# Fitting a nanobody to a Sphingomonas plasmid stabilization protein

The target's only tryptophan lies on a strand beside helices bearing both leucines and acidic side chains. This site belongs to a plasmid stabilization protein from an unclassified Sphingomonas, and the binder is a 124-residue nanobody.

Target: MILRWSQTARDDLTDILLHIAADDPAMALRFIDGLTTVGEALLDAPRGYPIVDGIRAKNIRRRSYRGYGLYYRVMGERLTILRVLHGARDVHSLLDKNPATD

Starting binder: QVQLVESGGGLVQAGGSLRLSCAASRRLKGPIVMAWFRQAPGKEREFVAKISLSDDSTTYGDSVKGRFTISRDKGKNTVYLQMDSLKPEDTAVYYCAAVYMSFRGHSVTPKLYWGQGTQVTVSS

Co-folded model of the target and the binder:
């Protein structure tokens, strides 16, 4: 199984890093390392995390890490991380308006 | 290691303009985002603008939208911040930052570089 980060997810990670780095550059790097380690670990249990309910896009799963959600989809032998979003943001608007294209 | 050097700061009257430059000490490769931050005395560091060197997409902080423009020189690893319609509230030390995030196989390696800062002072 192949792990991929969508361009939007890569942009999300960069934005998170810059946001934290304004106050604490060392913490920013550690936090991104934690997020990406959790993302890589999805390969150990690709279907082990809950499917997101109440959105138009199907088969999107969510793994939590320290107030962020990693939103991903498994299709065949590919696991794609679609977004990395803080907390209770309106995931319906963000995922439905800008879904990872298959 | 990469060093970022800001230049172009100075004293300017309200309503005036300045252009800041940020030069990398050597060529940066791969997907890179360059950003400007600023910090006024007694305040937290604030995001100003960013540009992706892969596709030139840009994002601005709300307080500078419509007045500031980030751009880059494709022939050089240099990023610019054109600051127009300057206000006393824009007085700050402006910092350049570069983010390089390598996505190789399953691994992600972030790198973050900061400049030393350049003072911008806008008099009323």
């Amino acid at each position: 199984m192949i792990l991929r980060w969508s361009q939007t997810a890569r942009d999300d990670l960069t934005d998170i890093l810059l946001h934290i780095a304004a106050d604490d550059p060392a913490m920013a790097l550690r936090f991104i390392d934690g997020l990406t380690t959790v993302g890589e670990a999805l390969l150990d249990a690709p279907r082990g995390y809950p499917i997101v309910d109440g959105i138009r896009a199907k088969n999107i799963r969510r793994r939590s890490y320290r107030g962020y959600g990693l939103y991903y989809r498994v299709m065949g032998e590919r696991l794609t991380i679609l977004r990395v979003l803080h907390g209770a943001r309106d995931v319906h608007s963000l995922l439905d308006k800008n879904p990872a294209t298959d | 290691q990469v060093q970022l050097v800001e230049s172009g700061g100075g004293l300017v009257q309200a309503g005036g303009s300045l252009r800041l430059s940020c030069a990398a000490s050597r060529r940066l490769k791969g997907p890179i985002v360059m950003a400007w931050f600023r910090q006024a005395p007694g305040k937290e560091r604030e995001f100003v603008a960013k540009i992706s060197l892969s596709d030139d997409s840009t994002t601005y902080g709300d307080s500078v939208k419509g007045r500031f423009t980030i751009s880059r020189d494709k022939g050089k690893n240099t990023v610019y911040l054109q600051m127009d319609s300057l206000k006393p509230e824009d007085t700050a030390v402006y910092y350049c930052a570069a983010v390089y995030m390598s996505f190789r196989g399953h691994s992600v390696t972030p790198k973050l570089y900061w400049g030393q800062g350049t003072q911008v002072t806008v008099s009323s």

All structures and mutation effects here are computed, not measured. Numbering runs sequentially along each chain, without an antibody scheme. Every mutation is in the binder, and each variant is built on the running best, initially the starting design.

## Variant 1

Is binding to the target preserved with L28S?

Prediction: No, it is reduced. Neither side chain at this CDR1 position touches the target consistently, so the effect may be indirect. Binder A35 loses target L18, while binder D55 approaches the similarly charged target D11.

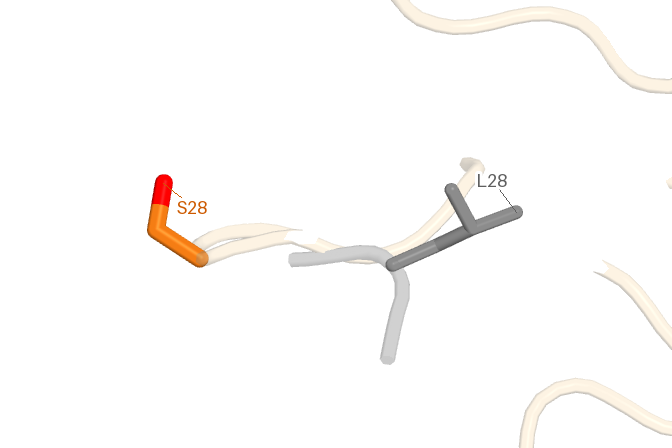
L28S, with the old side chain (gray) overlaid on the new (orange); target residues, blue in other close-ups, are too distant to draw. The close-ups each come from a single predicted structure, whose polar contacts are dashed; a bond that most other predictions lack is treated as absent in the text.

## Variant 2

Is V99T+G105L+L112F harmful or helpful to the complex?

Prediction: Harmful. In CDR3, V99 rests against target T14, L17 and L18, which the more polar threonine only grazes. Binder L105 makes little contact. F112 keeps target P25 but trades L17 for L18 and A21. Poorer packing at 99 may contribute, though no mutation is isolated.

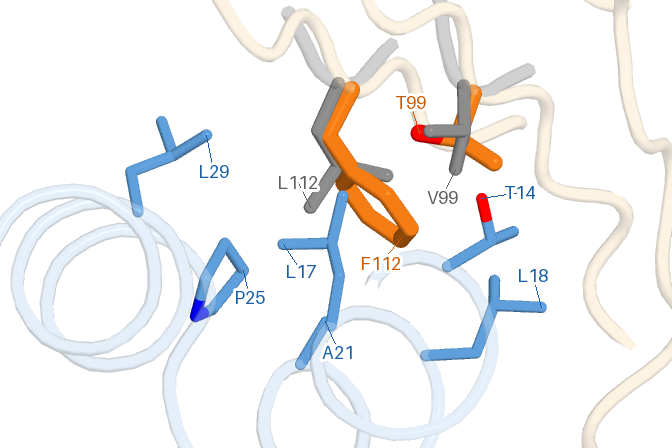
L112F and V99T with target T14, L17, L18, A21 and P25.

## Variant 3

Weaker or stronger: the binder with V33I+L112Y?

Prediction: Much weaker. Beforehand, binder V33 meets target T14, and binder L112 meets L17 and P25. Both replacements are larger and might crowd the interface, but the variant has no reliable pose to show why it suffers.

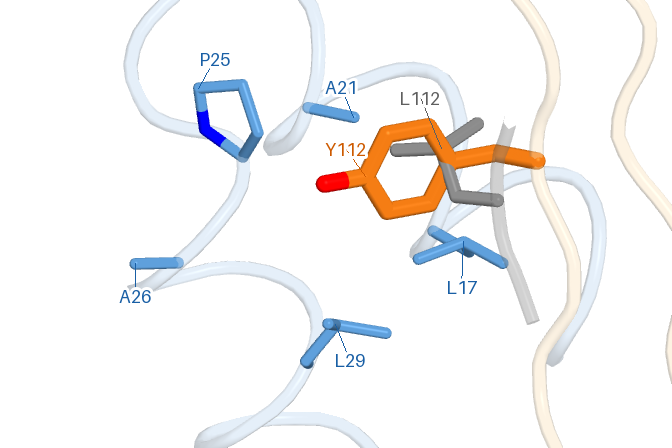
L112Y with target L17, A21, P25 and L29.

## Variant 4

What does A35T+K50R+V108I do to the interaction?

Prediction: It loosens it greatly. In the running best, binder A35 touches target L18, K50 forms a salt bridge with target D15, and V108 lies against target W5 and T36. The new pose is too uncertain to identify a cause.

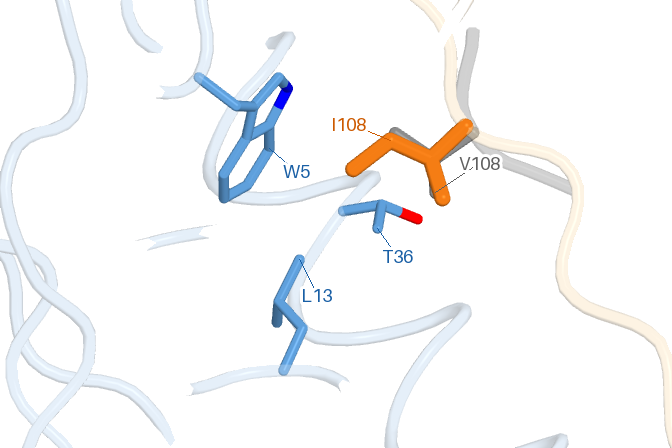
V108I with target W5, L13 and T36.

## Variant 5

How does H106Q compare with the running best?

Prediction: It probably underperforms. The CDR3 histidine contacts target L3 and L43, whereas glutamine keeps only L3. A flat ring may suit this hydrophobic patch better than a flexible amide.

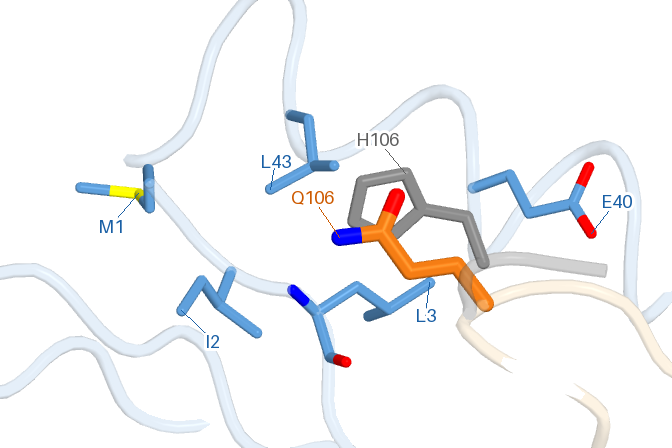
H106Q with target I2, L3, E40 and L43.

## Variant 6

Does L112A preserve binding?

Prediction: No, binding declines. Leucine reaches target L17 and P25, but alanine merely brushes L29. Lost hydrophobic contact plausibly outweighs the new packing of binder M101 on target I32 and binder W114 on target A22.

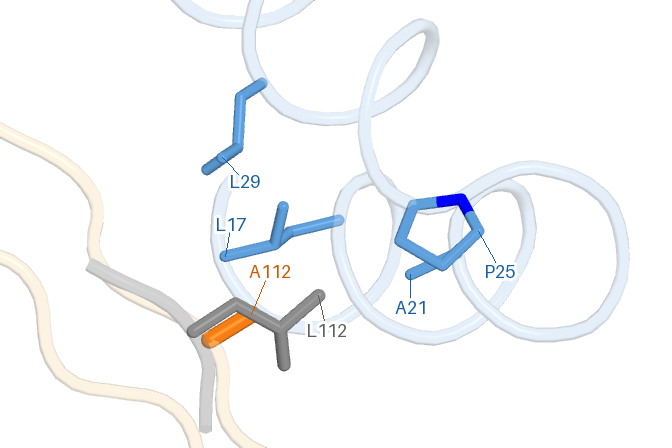
L112A with target L17, A21, P25 and L29.

## Variant 7

Does A35L+V99T+H106M help or harm the complex?

Prediction: It harms it severely. Binder position 35 loses target L18 despite growing, and T99 again only skims target L17 and L18. M106 keeps target L3 and exchanges L43 for I2. Binder F37 also leaves L18, suggesting that poorer coverage of these leucines contributes.

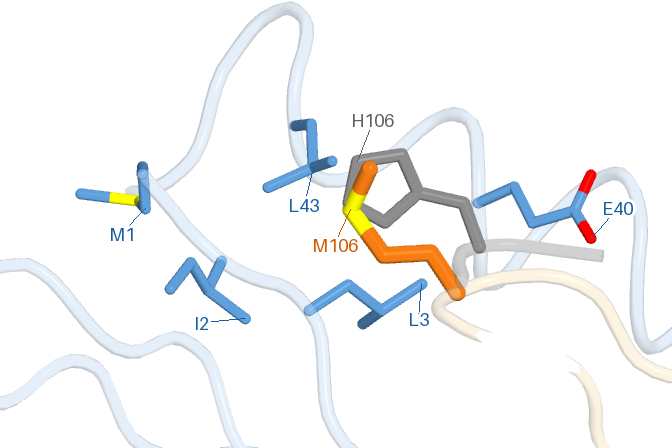
H106M with target I2, L3, E40 and L43.

## Variant 8

Weaker or stronger: the binder with S54H?

Prediction: Stronger. The CDR2 serine has no lasting contact, while histidine packs against target Q7 and hydrogen-bonds to it. Its longer reach and polar ring likely help. The backbone of binder V108 also gains a hydrogen bond to target E40. S54H is carried forward.

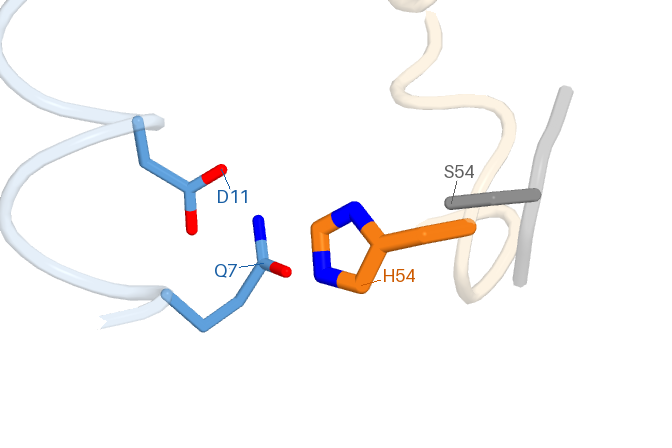
S54H with target Q7 and D11.

## Variant 9

What does S107K+V108P+K111S do to the interaction?

Prediction: It tightens it. In CDR3, S107 only grazes target E40. The long, positive lysine forms a salt bridge with D33, hydrogen-bonds to T37, and lies along T36, T37 and E40. Binder P108 keeps target W5 and T36 and adds L13, but loses the backbone bond to E40. Position 111 stays peripheral. Lysine's contacts look useful, though its share is not isolated. All three mutations are kept.

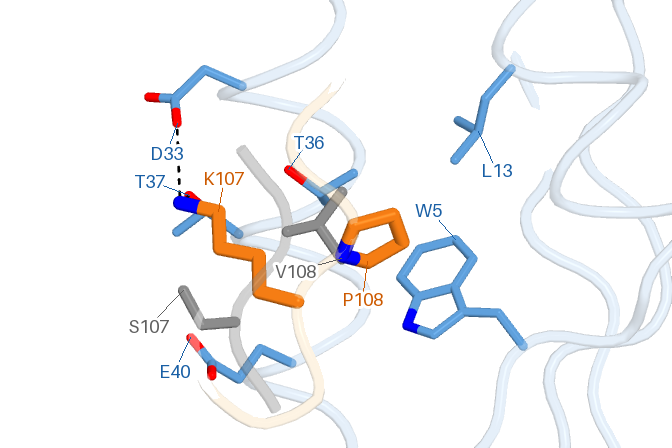
V108P and S107K with target W5, L13, D33, T36, T37 and E40.

## Variant 10

How does V99G+K107L fare against the running best?

Prediction: It probably falls far short. Glycine removes the side chain that covers target T14, L17 and L18. Leucine retains target E40 but gives up the D33 salt bridge and the T36 and T37 contacts. Either loss could matter.

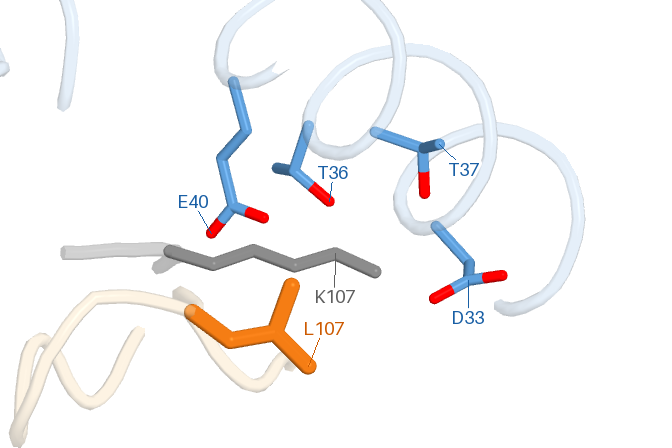
K107L with target D33, T36, T37 and E40.

## Variant 11

Is binding preserved with S52F+P110L?

Prediction: Preserved and improved. In CDR2, phenylalanine reaches target D11 and T14, where serine makes no stable contact. In CDR3, leucine keeps proline's current partners, target L17 and I32, and adds L13. Either may help by burying more surface, and both join the running best.

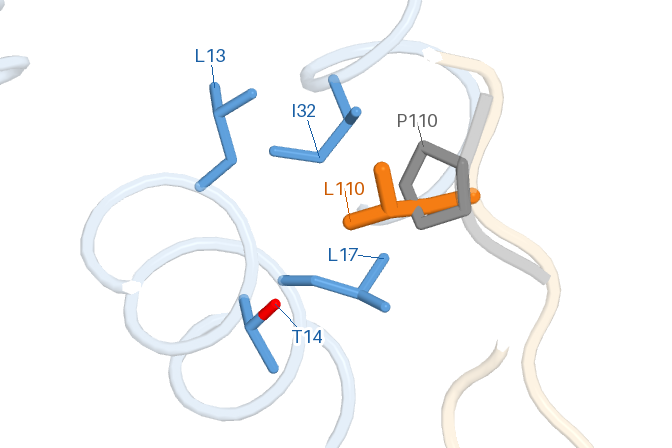
P110L with target L13, T14, L17 and I32.

## Variant 12

Is M101Q+P108W+L112F harmful or helpful?

Prediction: Harmful. Binder W108 adds target R10 and L13, and F112 presses on L17, L18, A21 and P25, which L112 now only brushes. However, Q101 largely releases target R10, and binder H106 loses target I2 and L3. The added bulk may pull CDR3 off that strand.

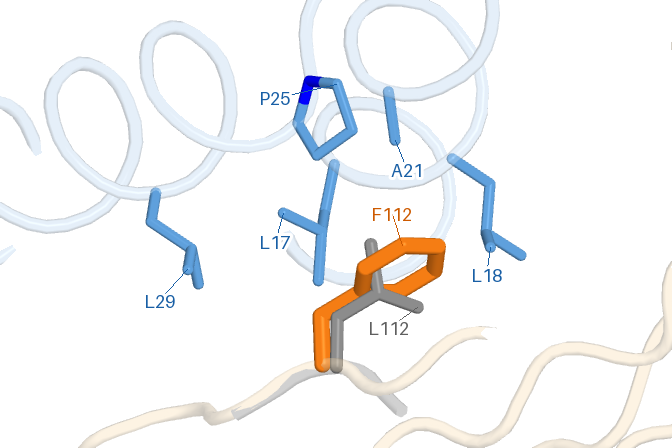
L112F with target L17, L18, A21 and P25.

## Variant 13

Weaker or stronger: the binder with P108N+S111I?

Prediction: Much weaker. Asparagine loses proline's packing against target W5 and T36, while position 111 still scarcely meets target L29. Binder F103 also leaves target R10, and H106 loses its hydrogen bond to the target L3 backbone. A polar residue may fit poorly beside the tryptophan, though S111I could contribute.

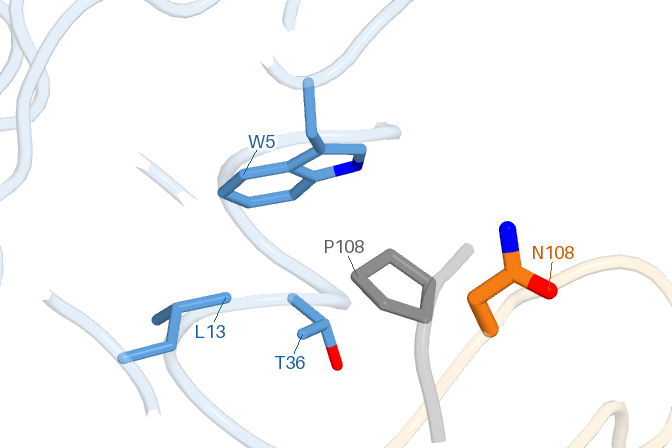
P108N with target W5, L13 and T36.

## Variant 14

What does F52M+H54Y do to the interaction?

Prediction: Nothing notable; it holds. Methionine keeps target D11 but loses T14, and tyrosine keeps target Q7 but loses histidine's packing and hydrogen bond with D11. CDR2 appears to tolerate other sizeable side chains here. The running best is unchanged.

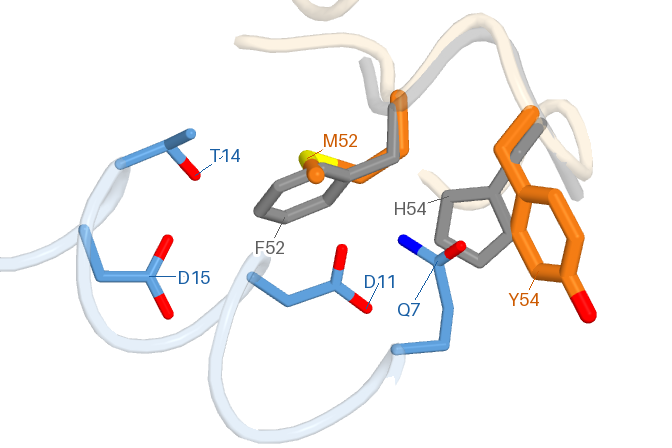
H54Y and F52M with target Q7, D11, T14 and D15.

## Variant 15

How does H106W compare with the running best?

Prediction: It probably matches it. Tryptophan retains target I2, L3 and the backbone hydrogen bond to W5. New packing against L43 may offset the lost bond to the L3 backbone, consistent with a ring suiting this position. Histidine stays.

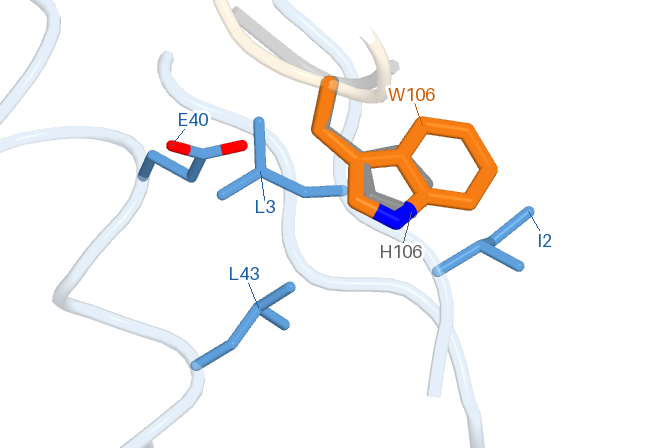
H106W with target I2, L3, E40 and L43.

## Variant 16

Is binding preserved with V33I+P108R+L112E?

Prediction: No, it is greatly reduced. Beforehand, binder V33 meets target T14, P108 meets target W5 and T36, and L112 skirts the target's leucines. Charges beside largely nonpolar surfaces may be costly, but without a dependable pose the cause remains open.

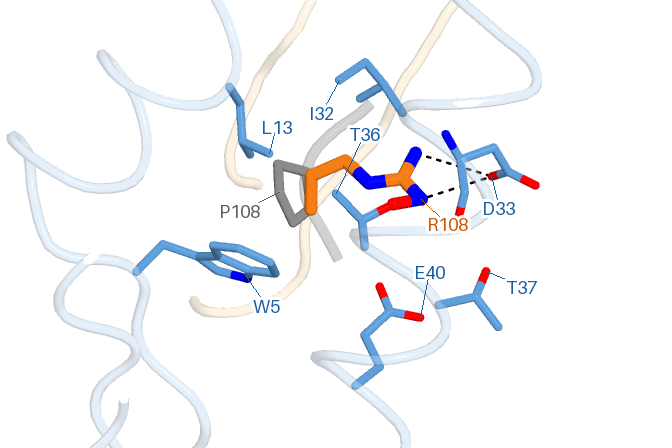
P108R with target W5, L13, I32 and T36.

## The resulting design

The overall best carries S52F+S54H+S107K+V108P+P110L+K111S. It is predicted to bind far better than the starting design, with a confidently modelled interface.

Final binder: QVQLVESGGGLVQAGGSLRLSCAASRRLKGPIVMAWFRQAPGKEREFVAKIFLHDDSTTYGDSVKGRFTISRDKGKNTVYLQMDSLKPEDTAVYYCAAVYMSFRGHKPTLSLYWGQGTQVTVSS

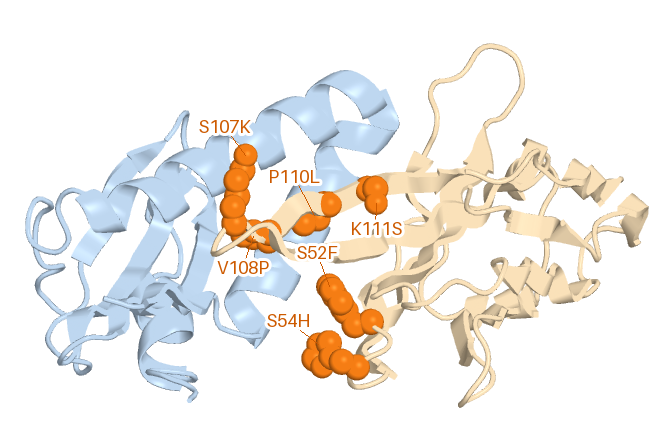
The final complex, with the target pale blue, the binder pale orange and mutated side chains as orange spheres.

## What this target wants

The predictions favor a largely hydrophobic CDR3: V99 against target T14, L17 and L18, a compact nonpolar residue at 108 against target W5, and L110 against target L13, L17 and I32. A ring, histidine or tryptophan, suits binder 106 beside target L3. Framework F37 and W114 cover target L18, A21 and A22.

Around this core, the favored design pairs binder K50 and K107 with target D15 and D33, and places sizeable side chains at 52 and 54 to reach target Q7 and D11.

The predictions disfavor serine at binder 28, glutamine at 106 and alanine at 112. Less certainly, because these mutations come in groups, they argue against shrinking V99 or making it polar, removing the charge at 107, enlarging 33, 35 or 112, and putting a polar, charged or bulky side chain at 108.